Client: The target is a TPR repeat-containing protein from Cyanophyceae, possibly just one domain of it.

Its sequence: MQLKLYHDAIACYPKALTVAQELLQEATSHLSNSEAIHIYVLSCQNLANCHLAVGEVMKAETCLLKAQSSASGMMGASKLPMEFRTQAYYAFHTTFQDLVRFYQAINRQDALGEIIMQSKEQALKFFGQGEEALSSN

The starting minibinder, 76 residues long: MQTLMQKFQVISMKYLDALEEMVENGGGDDPEAFDEILEENSAEMPVVFKELLRAFNGDDDDSVDSFDRLLDLRRR

This is the structural model for those sequences.
Amino acid sequence: MQLKLYHDAIACYPKALTVAQELLQEATSHLSNSEAIHIYVLSCQNLANCHLAVGEVMKAETCLLKAQSSASGMMGASKLPMEFRTQAYYAFHTTFQDLVRFYQAINRQDALGEIIMQSKEQALKFFGQGEEALSSN
Amino acid sequence: MQTLMQKFQVISMKYLDALEEMVENGGGDDPEAFDEILEENSAEMPVVFKELLRAFNGDDDDSVDSFDRLLDLRRR
């Protein structure tokens, strides 16, 4: 069961990522479907897992970092409604966990420490900006 | 909304702070310690986030249902 599911997933994951990217762009342009970032992050994680299964560690890292960069950019985009930015923060938190597990699993302690420090800084900035936005009216 | 956002911040920062402390104390290569922190985060974060979704959308149970489906897909 899981082996067959894995092979089916490899065949479909690049197409799923393309669809997720289109949904995310459409969501930010129309300010609808604020949950699209979660689908994008999930698609990136699934592709990274496929890369890991065939030993392509650097490609997996690239997928996970791309997911975090997209979530981080969206959560920091002051032009987006707070609902969108909060959805993006949850997705960012998810990509942080993915990277922590990834760097711990490949024993990259330098990268592990760095991603924790950077993610804490970005989180504090997000919550500081959110506090100002909510109280400025 | 401000109270829910503060609760979300407290819970979210708790896990970031816990991971930071563990790595600073030399525990960064202990997978069981990492799994314990991440398991607790996986239990708490969705609960407060669904409260936020209800506050943002008011009449949209579909948003919470969609998020629950996402959690199921991710756990696989």

How does the binder sit?

Consultant: Structures and outcomes here are computed rather than measured, with each effect drawn from comparing modelled interfaces. Three binder helices meet a helical surface. Helix 1 lies along the target's Tyr89, Phe96, Lys120 and Phe127, helix 2 runs from its Gln104 past Tyr90 to Met82, and helix 3 reaches its His38, Leu42 and Asp98. This design is our initial running best.

Client: If we introduce M5I/F49Y into the binder, should we expect improvement?

Consultant: No, expect no meaningful change. In helix 2, Tyr49 keeps a ring against the target's Tyr90 and hydrogen-bonds to its His38 and Gln87, but leaves Thr86. In helix 1, Ile5 gives up methionine's contacts with the target's Met82, Thr86 and Leu134. Gains and losses may cancel, and neither replacement is kept.

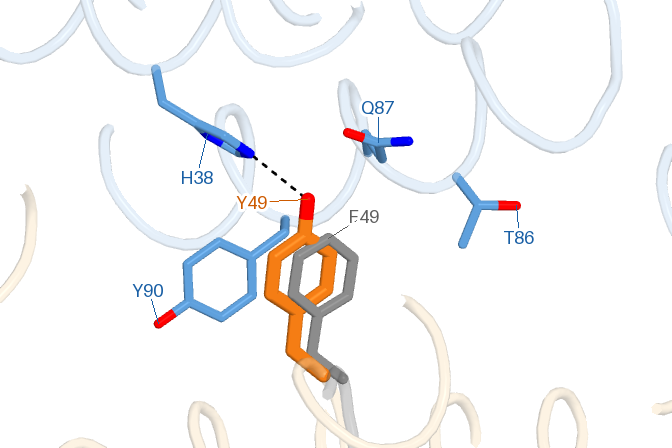
F49Y beside the target's His38, Thr86, Gln87 and Tyr90, with the old side chain gray, the new one orange and target residues blue. In every panel, a dashed line is a polar contact in that particular model; the discussion ignores those that don't recur across predictions.

Client: Is F49I/L70H an improvement over the running best?

Consultant: No, it's a predicted step backward. Ile49 still touches the target's Thr86 and Tyr90 but misses Gln87, while His70 in helix 3 trades the target's Leu42 for Tyr90. Losing a broad ring or a hydrophobic leucine could each explain it.

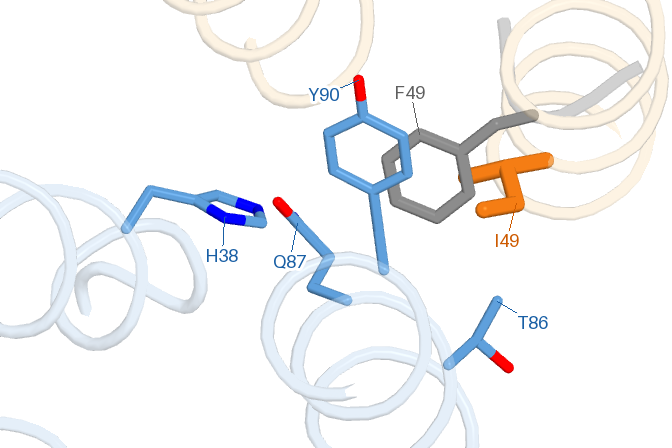
F49I with the target's His38, Thr86, Gln87 and Tyr90.

Client: Predict the consequence of Q2S/F49N for target engagement.

Consultant: Much weaker engagement is predicted. The mutant has no reliable placement, so its contacts can't be read. Gln2 in helix 1 normally rests on the target's Leu134, but I suspect position 49 more, since a small polar asparagine is a poor substitute for a ring against the target's Tyr90.

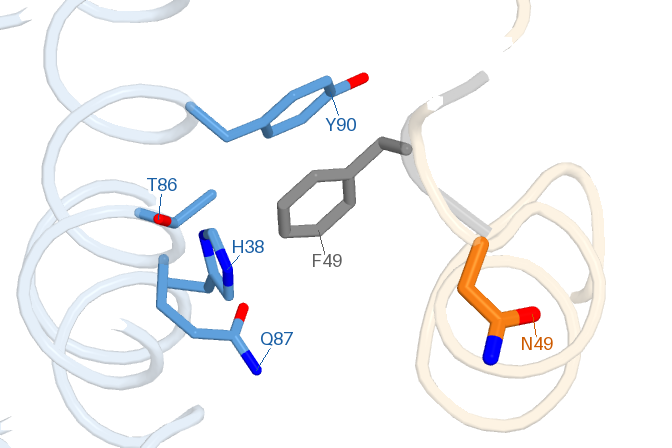
F49N laid onto the earlier design's pose, with the target's His38, Thr86, Gln87 and Tyr90.

Client: True or false: relative to the running best, G28W/F67W would favor binding.

Consultant: False; it is predicted to disfavor binding. Trp28, in the loop after helix 1, retains a hydrogen bond to the target's Gln109 and adds contact with Asn107. Trp67 in helix 3 keeps the target's Tyr90 and adds His38. Those gains don't explain the decline, though the bulk may disturb helix 1, where Met5 loses the target's Thr86.

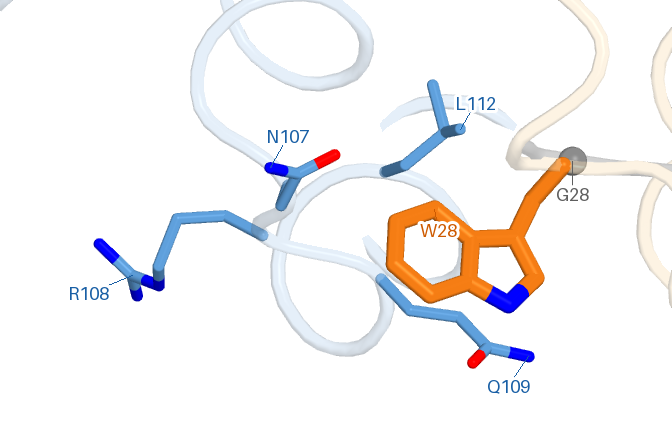
G28W with the target's Asn107, Arg108, Gln109 and Leu112.

Client: Should we expect F49S/S63Y to improve the binder?

Consultant: No, expect a large decline. Again, no trustworthy pose emerges. Ser63 in helix 3 has no stable target contact to lose, whereas Ser49 removes the ring that meets the target's Thr86, Gln87 and Tyr90. Both small polar replacements at 49 accompany a collapse, suggesting an anchor, although neither comes alone.

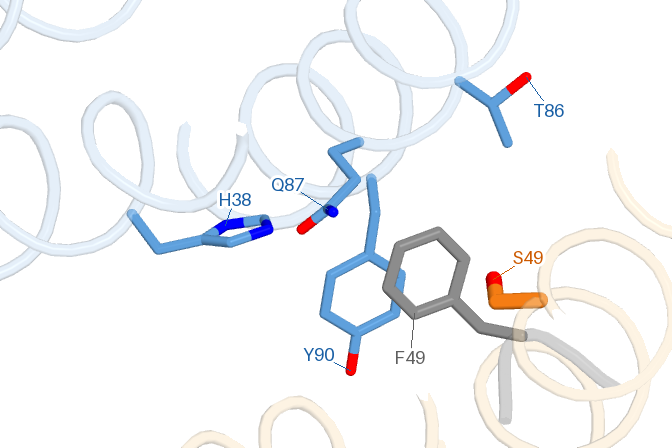
F49S with the target's His38, Thr86, Gln87 and Tyr90.

Client: Does D35H/F56Y improve on the running best?

Consultant: No, it's predicted to be on par. Both sit in helix 2. His35 forfeits aspartate's salt bridge to the target's Arg101. Tyr56 stays against the target's Glu83 and Thr86, losing Met82 but hydrogen-bonding to Thr86. The salt bridge may be dispensable, or the new bond may compensate.

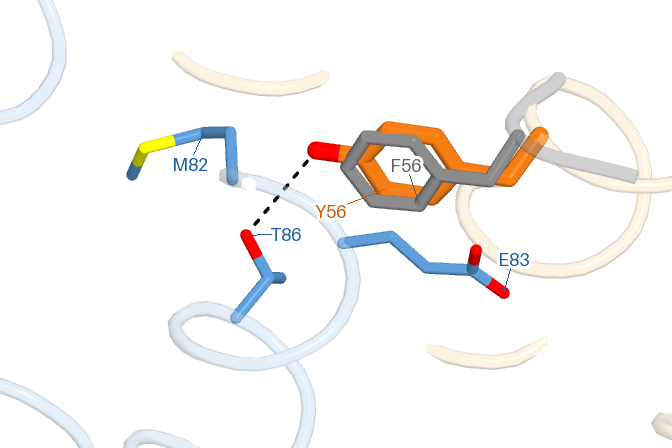
F56Y with the target's Met82, Glu83 and Thr86.

Client: What would F8Y/S42Y do to engagement?

Consultant: Probably weaken it, by the prediction. Tyr8 in helix 1 retains the target's Thr86, Tyr89, Tyr90 and Phe127 and bonds to Tyr90's backbone. Tyr42 in helix 2 meets the target's His93, where serine only grazes Gln97. However, the binder's Met13 loses the target's Lys120 and Phe127, so accommodating these larger groups may cost packing elsewhere.

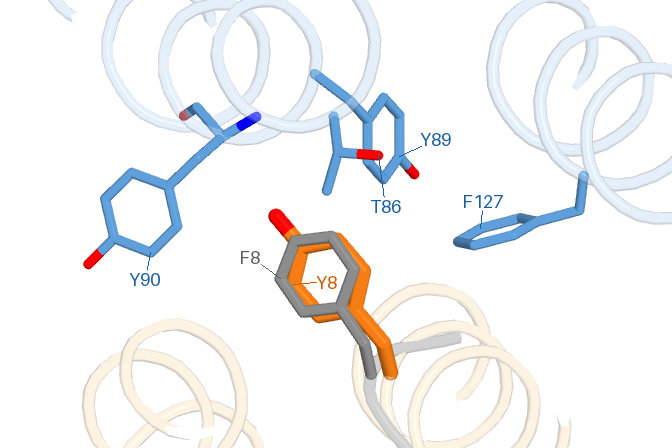
F8Y with the target's Thr86, Tyr89, Tyr90 and Phe127.

Client: True or false: G28M/D35E would favor binding.

Consultant: False; predicted binding is essentially unaffected. Glu35 preserves the charge and the salt bridge to the target's Arg101. Met28 spreads over the target's Gln104, Asn107, Arg108, Gln109 and Leu112, but glycine's backbone bond to Gln109 goes. Extra contact from this loop seems to buy little.

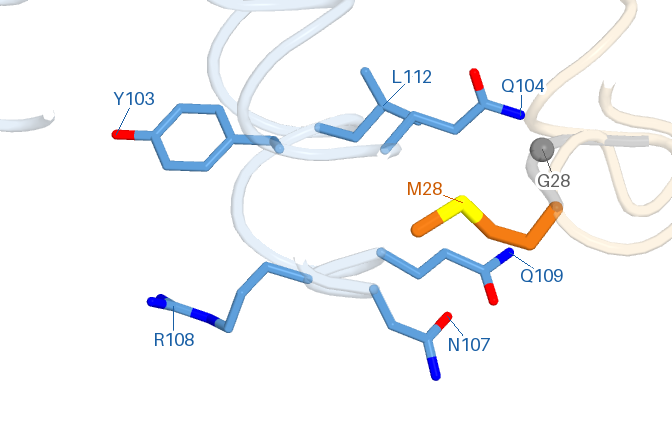
G28M with the target's Tyr103, Gln104, Asn107, Arg108, Gln109 and Leu112.

Client: If we introduce F67M/L70N, should the binder improve?

Consultant: No, expect a steep decline. Phe67 rests on the target's Tyr90, and Leu70 on its His38 and Leu42, but neither replacement holds a lasting contact. Helix 3 apparently needs hydrophobic bulk here, though the two losses can't be separated.

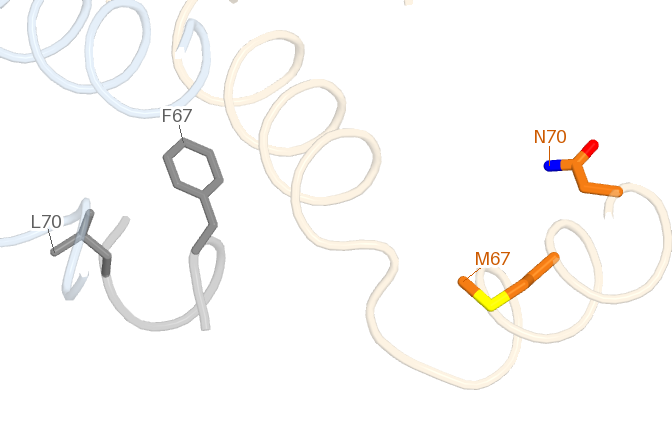
L70N and F67M, with the old binder laid onto the new pose and no target residue close enough to draw.

Client: Is S12F/M45L better than the running best?

Consultant: No, it's a modelled step backward. Ser12 in helix 1 hydrogen-bonds to the target's Tyr89 and His93. Phe12 contacts both, plus Phe92 and Ala123, but cannot make those bonds. In helix 2, Leu45 keeps the target's His93 but loses methionine's reach to Tyr90. Either could hurt.

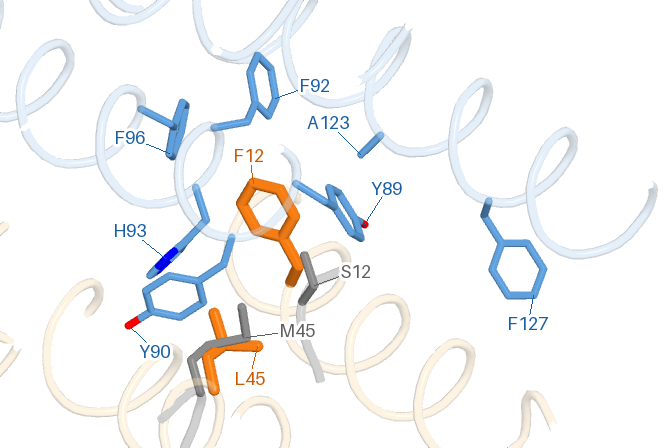
S12F and M45L with the target's Tyr89, Tyr90, Phe92, His93, Phe96, Ala123 and Phe127.

Client: Predict the consequence of Q2A/S12F.

Consultant: Weaker engagement is expected. Ala2 only brushes the target's Leu134. Phe12 again settles among the target's aromatics, now including Phe96, and again the binder's Phe8 loses the target's Phe127. That repetition suggests a ring at 12 displaces its neighbor.

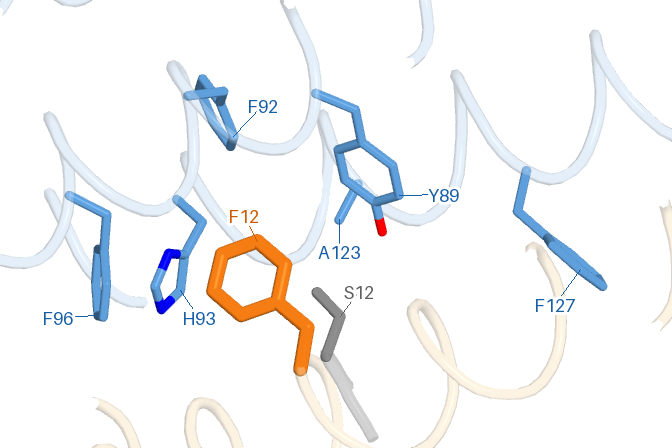
S12F with the target's Tyr89, Phe92, His93, Phe96, Ala123 and Phe127.

Client: True or false: F8V/L70R would favor binding.

Consultant: False; the prediction is weaker binding. Val8 keeps the target's Tyr89 and Phe127 but falls short of Thr86 and Tyr90. Arg70 gains a salt bridge to the target's Glu35 while leaving Leu42. The charge pair apparently cannot repay the lost hydrophobic packing.

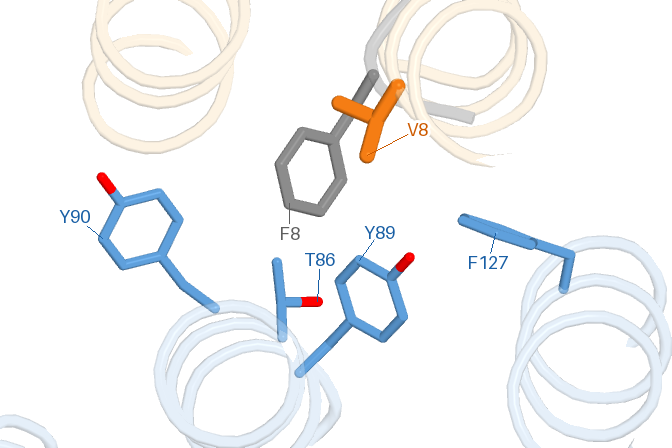
F8V with the target's Thr86, Tyr89, Tyr90 and Phe127.

Client: Should we expect improvement from F8Y/P46Y?

Consultant: No, expect a decline. Position 46 in helix 2 only skims the target's Tyr90, as proline or tyrosine. Tyr8 now loses that residue, and the binder's Met13 again leaves the target's Phe127. With both Tyr8 mutants behind, the added hydroxyl may fit poorly.

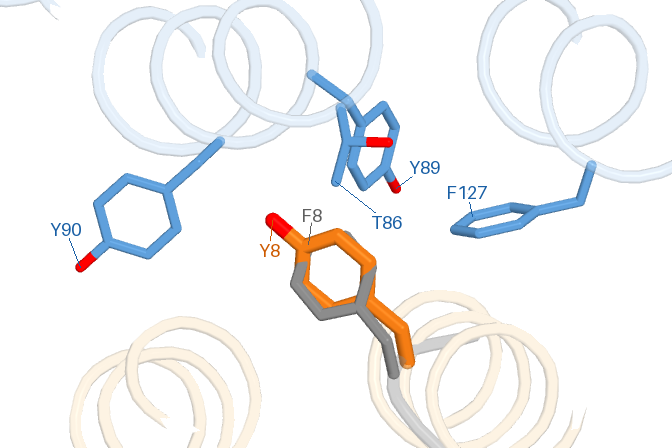
F8Y with the target's Thr86, Tyr89, Tyr90 and Phe127.

Client: Is D29S/M45Q an improvement?

Consultant: No, it's predicted to be a step back. Loop position 29 stays at the fringe of the target's Gln104, Asn107 and Gln109. Gln45 keeps methionine's contacts with the target's Tyr90 and His93 and adds a hydrogen bond to His93. Contacts alone don't explain this; an amide may suit those rings less than a flexible, nonpolar chain.

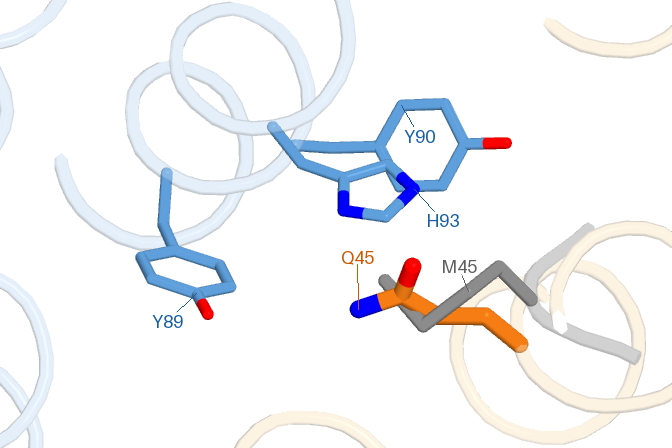
M45Q with the target's Tyr89, Tyr90 and His93.

Client: What follows from D29S/D30Y?

Consultant: Probably no change in predicted engagement. Both loop positions remain marginal near the target's Gln104. Since D29S appears harmless here, M45Q is the likelier cause of the previous decline. The starting design remains the running best.

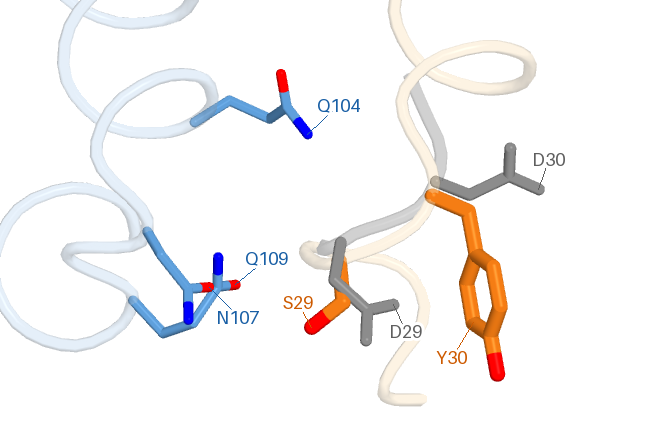
D29S and D30Y with the target's Gln104, Asn107 and Gln109.

Client: True or false: P31K/S66R would favor binding.

Consultant: True, as predicted. In helix 3, Arg66 forms a salt bridge with the target's Glu35, which serine hardly reaches. At the start of helix 2, Lys31 lies against the target's Gln104, which proline merely grazes. Longer chains plausibly help by adding rim contacts while sparing the hydrophobic residues, though the credit can't be divided. Both carry forward into the new running best.

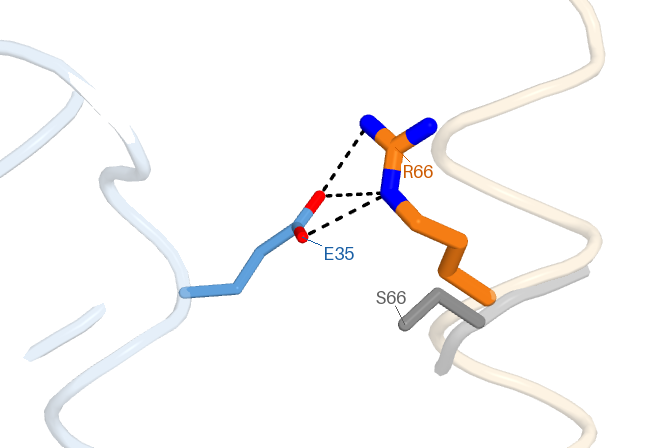
S66R with the target's Glu35.

Client: If we introduce S42N/N57H, should the binder improve?

Consultant: Yes, improvement is expected. Both helix 2 positions go from glancing contact to hydrogen bonding: Asn42 with the target's Gln97, and His57 with its Glu83, against which it also packs. Modest polar groups seem well matched to these polar partners, and either or both may be responsible. This pair joins the running best.

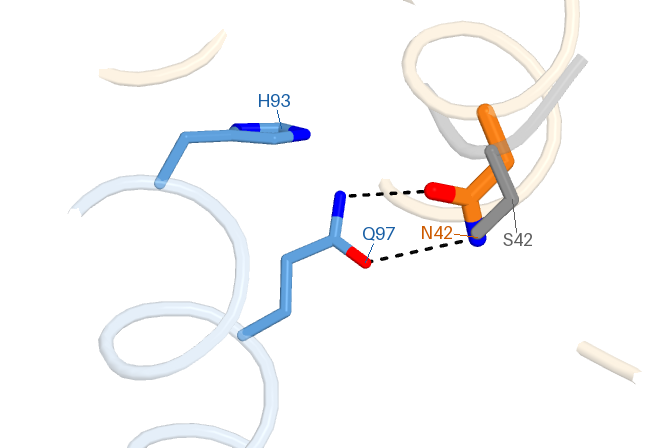
S42N with the target's His93 and Gln97.

Client: Is D35Q/F56L an improvement over that running best?

Consultant: No, it's a predicted step backward. Asp35 has no persistent target contact in this background, and Gln35 scarcely reaches the target's Arg101. Leu56 keeps the target's Glu83 but loses Met82 and Thr86, making the missing ring the likelier cause.

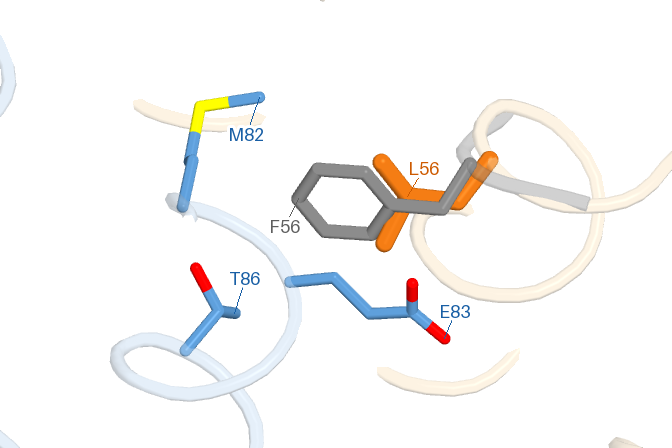
F56L with the target's Met82, Glu83 and Thr86.

Client: Predict the consequence of P46I/F56L.

Consultant: The modelled engagement is weaker. Ile46, like proline, stays marginal to the target's Tyr90, and Leu56 barely reaches even its Glu83. The binder's Asn41 and Asn42 also lose their bonds to the target's Gln97. Two declines with leucine, against parity with tyrosine, suggest that 56 needs an aromatic ring.

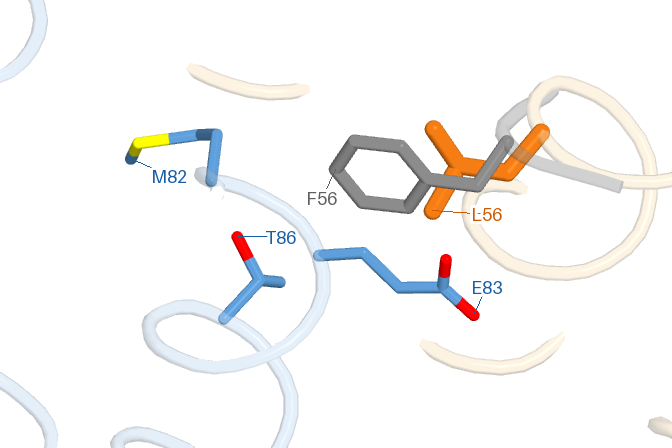
F56L with the target's Met82, Glu83 and Thr86.

Client: Which design comes out best overall?

Consultant: The one carrying P31K/S42N/N57H/S66R, predicted to bind better than the start, with a confidently modelled interface.

Its sequence: MQTLMQKFQVISMKYLDALEEMVENGGGDDKEAFDEILEENNAEMPVVFKELLRAFHGDDDDSVDRFDRLLDLRRR

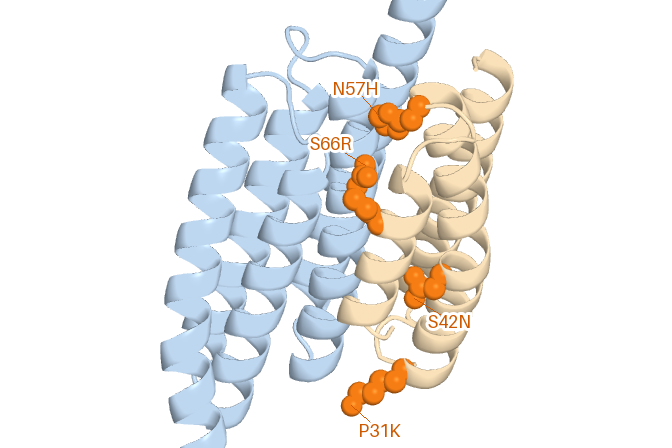
The final complex, with the target pale blue, the binder pale orange and side chains that differ from the start as orange spheres.

Client: What does this target want from a binder?

Consultant: The predictions favor an aromatic and hydrophobic center with polar contacts around it, although paired replacements make every single-position lesson an inference. On the binder, they favor phenylalanine at 8 against the target's Tyr89 and Phe127, phenylalanine or tyrosine at 49 and 56 along its Glu83 to Tyr90 stretch, and Met45, Phe67 and Leu70 around its Tyr90, His93 and His38. Position 12 does better as a small, hydrogen-bonding serine.

At the rim, they favor the binder's Arg66 with the target's Glu35, Lys31 with Gln104, Asn42 with Gln97 and His57 with Glu83. Binder positions 29, 30 and 35 look tolerant. The predictions weigh most against small polar residues at 49 and stripping 67 and 70 together, and also against leucine at 56, glutamine at 45, tyrosine or valine at 8, and a bulky ring at 12.